A binder for this site on carbamoyl-phosphate synthase (glutamine-hydrolyzing) from Eubacteriales had to grip a surface with little hydrophobic material. The site offered mostly amide side chains, two glutamates and the backbone of a loop, polar groups whose hydrogen bonds to water a binder would need to replace. All structures and binding effects described here, however plausible, were computed rather than measured.

The target sequence was: MGIAKTFPDALYKGIIATGIKLPKKGGAILMTVRDTDKPELIQLAEEFEKLGFELYATGKTANMLNNQGIATNAVKKIGEGEPNLLDLIESGKISLIINTPTKGRKPERDGFKIRRKAVEMSIPCLTSLDTARAVLECIKLGKNEKDLGVLDLSVFNN

The starting binder, a 124-residue nanobody, was: QVQLVESGGGSVQAGGSLRLSCAASGSIDRRLIMAWFRQAPGKGREGVAVIDDGTLYADAVKGRFTISQDNAKNTLYLQMNSLKPEDTAMYYCAARYAADNPELSLEENFLRYWGQGTQVTVSS

This is the structural model for those sequences.
């Protein structure tokens, strides 16, 4: 069992221990978040764009981000015709998915399909903005799998 | 990171013409949407024109100003004809990365990267 030297290192090692593959700079990120998370997403998306990531989001999210100067490609929701979220995930362009489920009112059927497809394609799917922030900070520090040994740490999923 | 440098500003009499240029450089990994903004003394910065596949102009400059770009050189131009004293302002080049989305906007927040500006002065 290894001991992390700092909070960012501990978070990074925990992420690696869960098998989450950090996306490389220049990859593409798909974002489908619940309405209450959209304001917080602006700051994350801006930072991902600064790092060179290509951003994809569903309509209202994409419009919001573009109106803030954050280049975001719009993608259709499942059931809005083709090509949609699942087609994009299947294309192999996406290296990270941020999907925050709807709180408690109705089951999110699209969320299940997205997460299932992500597993099939071996794409990390983060279900909280706290985890997405942690991944962002790890990328900013330049950490990668080679910098860490094997750790037995808790999963950072929410 | 995108860096923007404007040139071509100066003084001209009303009715005259000027051509502004803006060179984009740095780590540019995708197509840019580019724009001109201007700020008169004591006023807010306002959009003048934006270009991507199409163009969008502020009403005050339609028919007199023409925005264009040379994508091969990441260079933006603004041809300003029939200049008026009210066109006197600091002119800024601005840019953002393009996406598979939507309507061009003259709102300041639509743009991400900004130059330091070039002064245009139009005398009576």
């Amino acid at each position: 069992m290894g001991i992390a030297k700092t909070f960012p290192d501990a978070l990074y090692k925990g992420i690696i221990a869960t098998g989450i593959k950090l996306p490389k700079k220049g990859g593409a990120i798909l974002m489908t978040v619940r309405d209450t998370d959209k304001p917080e997403l602006i700051q994350l998306a801006e930072e991902f764009e600064k790092l060179g990531f290509e951003l994809y989001a569903t309509g209202k999210t994409a419009n919001m981000l573009n109106n803030q100067g954050i280049a975001t490609n719009a993608v259709k929701k499942i059931g809005e015709g083709e090509p949609n979220l699942l087609d994009l995930i299947e294309s192999g362009k996406i290296s990270l998915i941020i999907n925050t489920p709807t709180k408690g009112r109705k089951p999110e059927r699209d969320g299940f399909k997205i997460r299932r497809k992500a597993v099939e394609m071996s794409i990390p799917c983060l279900t909280s903005l706290d985890t997405a922030r942690a991944v962002l900070e790890c990328i900013k520090l330049g950490k990668n799998e080679k910098d860490l040994g094997v750790l037995d740490l808790s999963v950072f999923n929410n | 990171q995108v860096q923007l440098v404007e040139s071509g500003g100066g003084s001209v009499q009303a009715g005259g013409s000027l051509r502004l240029s803006c060179a984009a450089s740095g780590s540019i990994d995708r197509r840019l949407i580019m724009a001109w903004f201007r700020q008169a003394p004591g006023k807010g910065r306002e959009g003048v024109a934006v270009i991507d596949d199409g163009t969008l102009y502020a009403d005050a400059v339609k028919g007199r100003f023409t925005i264009s770009q040379d994508n091969a050189k990441n260079t933006l131009y603004l041809q300003m004809n029939s200049l008026k004293p009210e066109d006197t302002a600091m002119y800024y080049c601005a840019a953002r990365y393009a996406a598979d989305n939507p309507e061009l906007s003259l709102e300041e927040n639509f743009l991400r990267y900004w130059g330091q500006g070039t002064q245009v002065t139009v005398s009576s």

Residues were numbered sequentially along each chain, not by an antibody scheme. The binder initially engaged the target through CDR3. Its R96 hydrogen-bonded to target N66, A99 and D100 lay along target A71 to N73, N109 paired with the backbone of target G69, and R112 formed salt bridges with target E46 and E49. Each variant carried two binder mutations and was compared with the parent sequence, meaning the best design up to that point.

The variant with D29→S and L111→S was far less likely to bind, by the model. D29, in CDR1, had made no steady contact, and L111, in CDR3, had only grazed target G69. No reliable complex emerged, and these sparse contacts did not explain why.

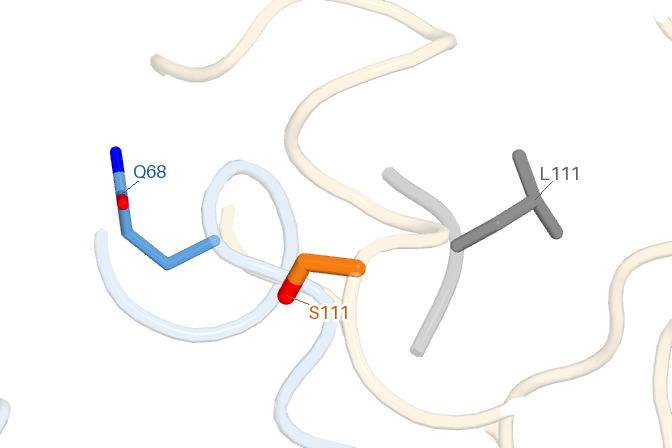
L111→S overlaid on the parent pose near target Q68, with the old side chain gray, the new one orange and target residues blue. Throughout, dashed lines are the polar contacts of just the one model drawn; the text follows the consensus of the predictions, so the two can differ.

D29→T with R96→V was predicted to bind much more weakly and could not be placed with confidence. R96 had hydrogen-bonded to both the side chain and backbone of target N66. Valine is short and has no side-chain donor, which made it the likelier cause.

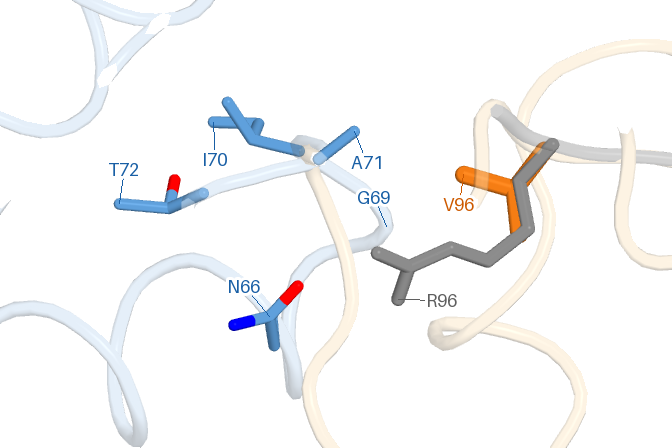
R96→V overlaid on the parent pose, with target N66 and G69 to T72.

Y97→K and P102→V, both in CDR3, gave tighter predicted binding and formed the new parent sequence. K97, like the tyrosine, only brushed target E49 and A71, but V102 packed against target N66, which proline had scarcely reached. Binder R96 also gained packing on N66, while N101 and R112 gained hydrogen bonds to the backbone of target A74 and G69, respectively. Replacing the rigid proline may have let the loop settle closer, although neither mutation was tested alone.

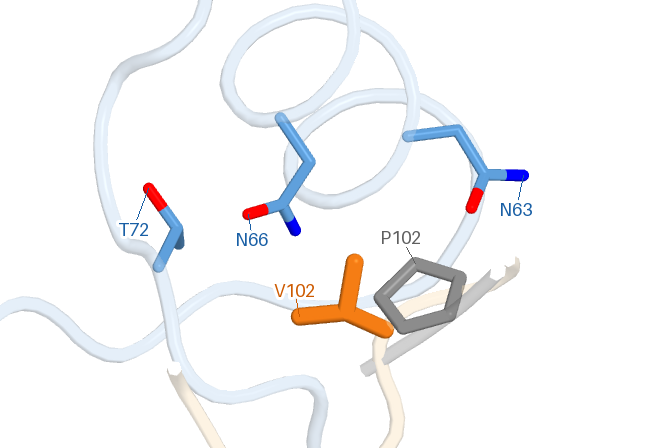
P102→V beside target N63, N66 and T72.

Combining A99→T with N109→Y made binding far less likely, by the model, and left no dependable pose. A99 had nestled against target A71, T72 and N73, where a branched side chain might not fit. N109 had bonded to target G69 through its backbone, so any harm from tyrosine probably involved the shape of the loop.

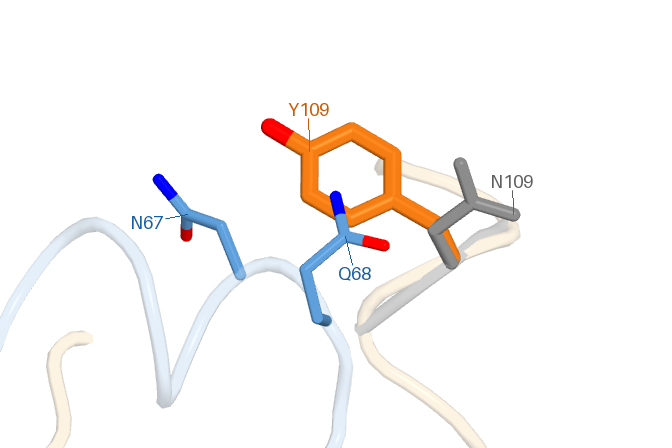
N109→Y overlaid on the parent pose near target N67 and Q68.

Predicted binding was much weaker with V102→N and R112→V, and the binder's position became uncertain. Valine could reproduce neither the salt bridges from R112 to target E46 and E49 nor its hydrogen bond to the target G69 backbone. Asparagine also put a polar group where V102 had packed on target N66.

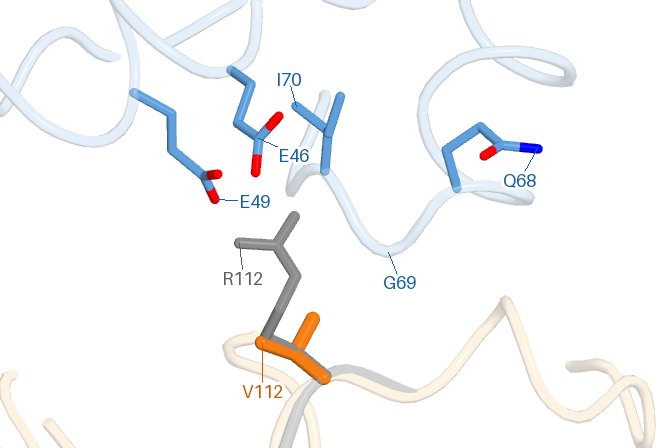
R112→V overlaid on the parent pose, with target E46, E49 and Q68 to I70.

The R96→K, N109→G variant was far less likely to bind, by the model, and had no trustworthy pose. Lysine kept the charge but lacked arginine's flat, multi-donor guanidinium group, which may have been needed to bond to target N66 while packing on N66 and G69. Glycine could also have loosened the backbone that paired with target G69.

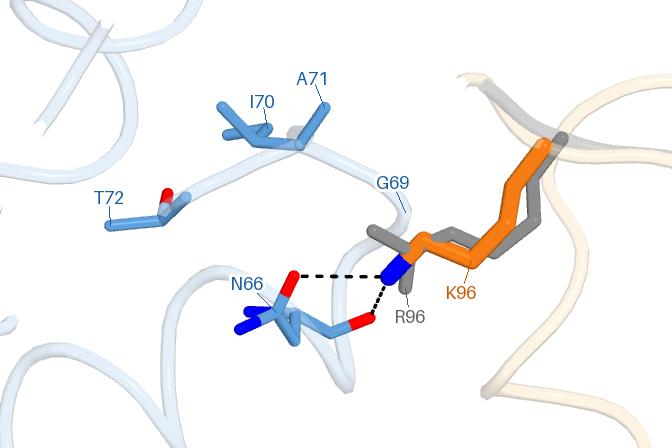
R96→K with target N66 and G69 to T72.

With A98→K and D100→K, the binder was predicted to bind more tightly, and this became the parent sequence. Position 98 still made only glancing contact with target A71. K100 retained the aspartate's packing on target N73 and its main-chain hydrogen bonds to N73 and A74, while bringing a like charge close to target K93. The contacts did not account for the gain.

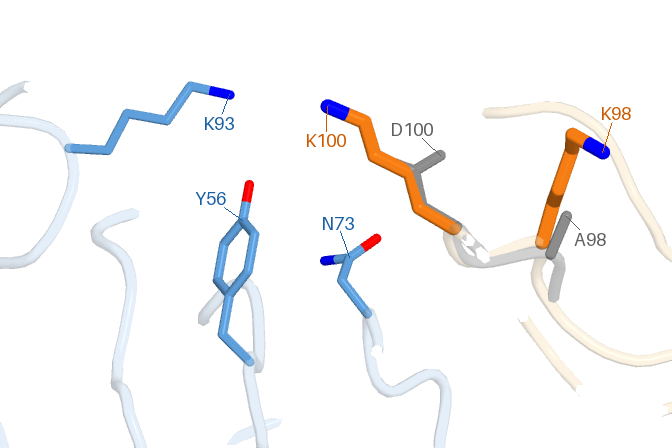
D100→K and A98→K with target Y56, N73 and K93.

V102→F with F110→M weakened predicted binding greatly. F102 still packed on target N66, but M110 only skimmed the residue that F110 had pressed against. Binder R96 lost its packing on target N66 and G69, and A99 its packing on target N73. A new hydrogen bond from N109 to the target N67 backbone apparently did not make up for the looser fit.

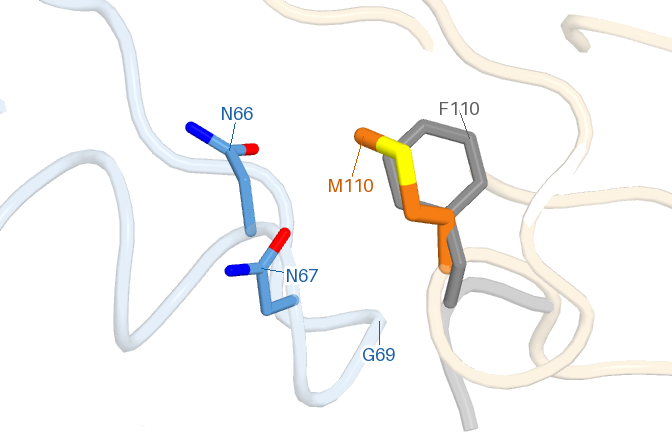
F110→M with target N66, N67 and G69.

By the model, R96→Y with A99→P was far less likely to bind, and no pose was convincing. Tyrosine was unlikely to match arginine's hydrogen bonds to target N66. Proline, which restricts the backbone, may have distorted the segment lying along target A71 to N73.

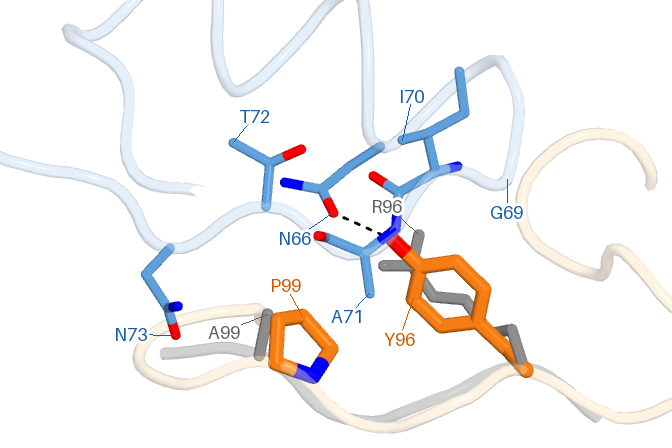
R96→Y and A99→P with target N66 and G69 to N73.

The reversion K97→Y, together with K100→I, was predicted to bind more weakly. Position 97 remained peripheral, and I100 kept the contacts with target N73 and A74 without the like charge near target K93. However, binder F110 lost its packing on target N66, and relieving the possible repulsion brought no net benefit in this pair.

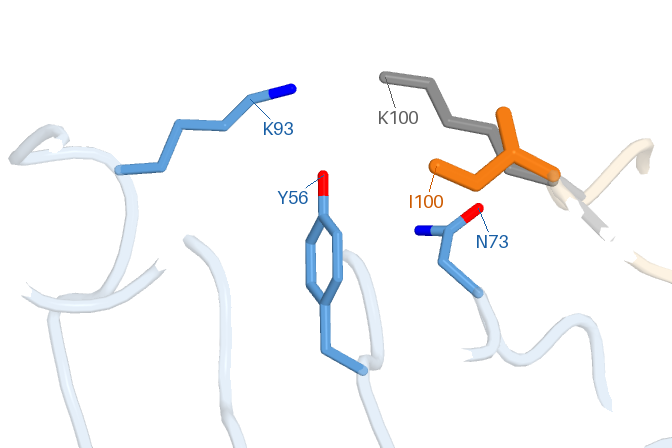
K100→I with target Y56, N73 and K93.

V102→Y and E103→K made the binder far less likely to bind, by the model, with no well-defined complex. Tyrosine may have been too bulky for the space valine filled beside target N66. E103 had only lightly touched target N63, so the effect of reversing its charge was unclear.

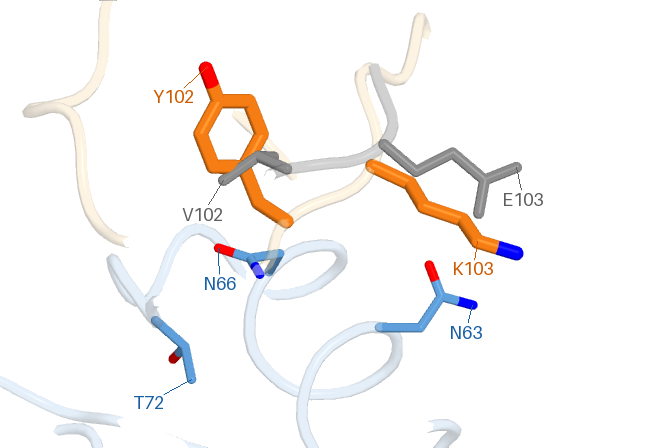
V102→Y and E103→K overlaid on the parent pose, with target N63, N66 and T72.

For F110→Y with R112→A, predicted binding was much weaker and the pose unresolved. Alanine removed the charge that had paired with target E46 and the side-chain donors available to the backbone of target Q68 and G69. Tyrosine added a hydroxyl to the ring that had packed on target N66, with unknown effect.

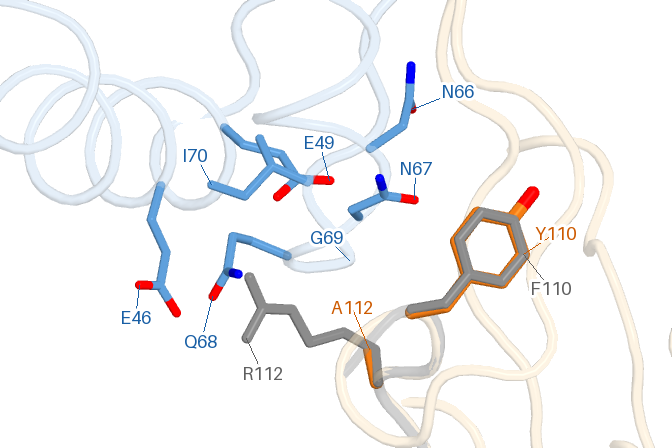
R112→A and F110→Y overlaid on the parent pose, with target E46, E49 and N66 to I70.

The CDR1 mutations D29→S and I33→L made binding more likely, by the model, and were carried forward. Neither position contacted the target steadily before or after, and binder R96 lost its packing on target G69, so any benefit was presumably indirect. The tolerance of S29 here suggested that L111→S had caused the first variant's decline, though the parent sequences differed.

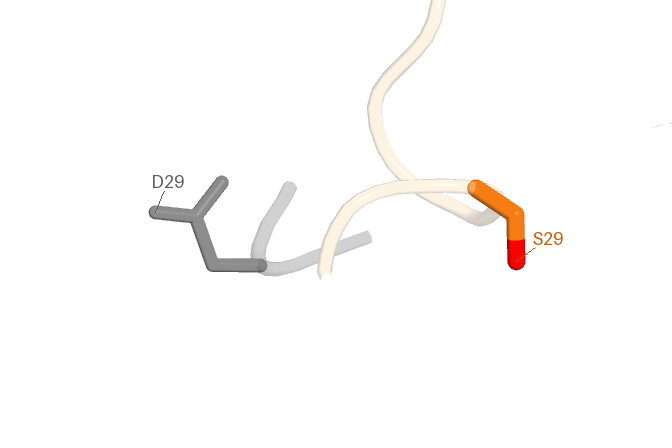
D29→S with the previous binder overlaid on the new pose and no target residue near enough to draw.

N109→L with F110→L was predicted to bind far more weakly and yielded no credible placement. The parent had paired with the target G69 backbone through N109 and packed on target N66 through F110. Leucine may have been a poor substitute for the flat ring, or have altered the loop at position 109.

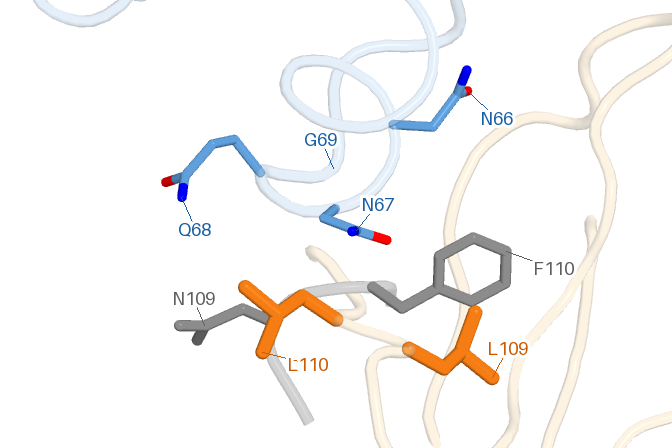
F110→L and N109→L with target N66 to G69.

Introducing K97→G and N101→S also weakened predicted binding greatly. G97 lost a faint contact with target E49 and probably made the loop more flexible. The shorter S101 lost asparagine's packing on target A74 and its hydrogen bond to that backbone. Binder R96 and R112 gained packing on target G69 and E46, respectively, without offsetting the decline.

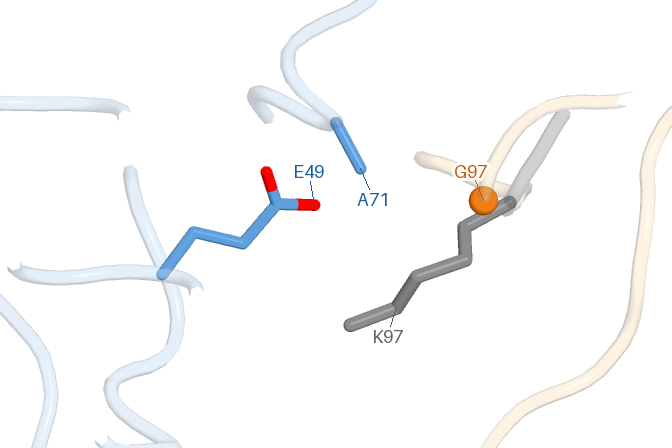
K97→G with target E49 and A71.

The K98→L, K100→T variant was far less likely to bind, by the model. L98 stayed marginal at target A71. T100 kept both main-chain hydrogen bonds and exchanged packing on target N73 for a hydrogen bond to it. These modest changes did not explain so large a drop.

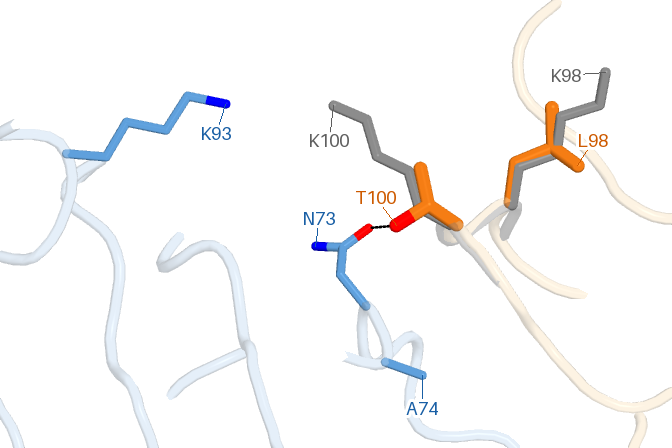
K100→T and K98→L with target N73, A74 and K93.

The best design combined D29→S, I33→L, Y97→K, A98→K, D100→K and P102→V. It was predicted to bind far more tightly than the starting nanobody, with moderate confidence in its interface.

Its sequence was: QVQLVESGGGSVQAGGSLRLSCAASGSISRRLLMAWFRQAPGKGREGVAVIDDGTLYADAVKGRFTISQDNAKNTLYLQMNSLKPEDTAMYYCAARKKAKNVELSLEENFLRYWGQGTQVTVSS

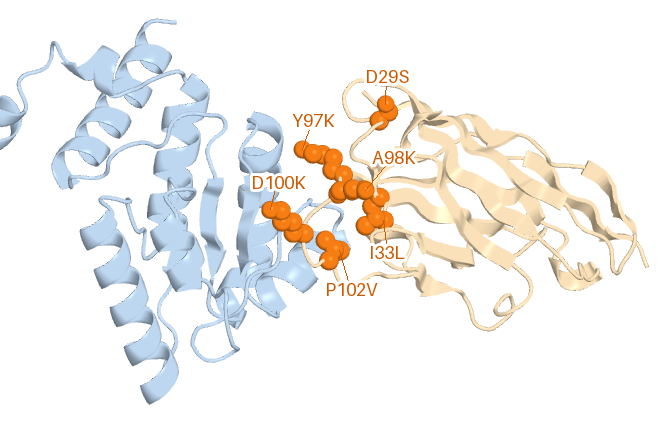
The final complex, with the target pale blue, the binder pale orange and side chains that differ from the start shown as orange spheres.

Overall, the predictions favored a CDR3 that surrounded target N66 and hydrogen-bonded to the nearby backbone. Around N66, they favored binder R96 for hydrogen bonding, with a compact valine at 102 and phenylalanine at 110 for packing. Binder R112 supplied the charge for target E46 and bonded to the backbone of Q68 and G69. Along the target loop, the preferred binder residues were a small A99 against A71 to N73, N101 against A74 and N109 pairing with G69, while binder E103 bonded to target N63 in the adjoining helix. Lysines at binder positions 97, 98 and 100 were favored for reasons the contacts left open. Because mutations came in pairs, individual preferences remained inferences, but the predictions argued against replacing either arginine, enlarging position 102 to an aromatic, substituting A99, N109 or F110, or shortening N101 or L111.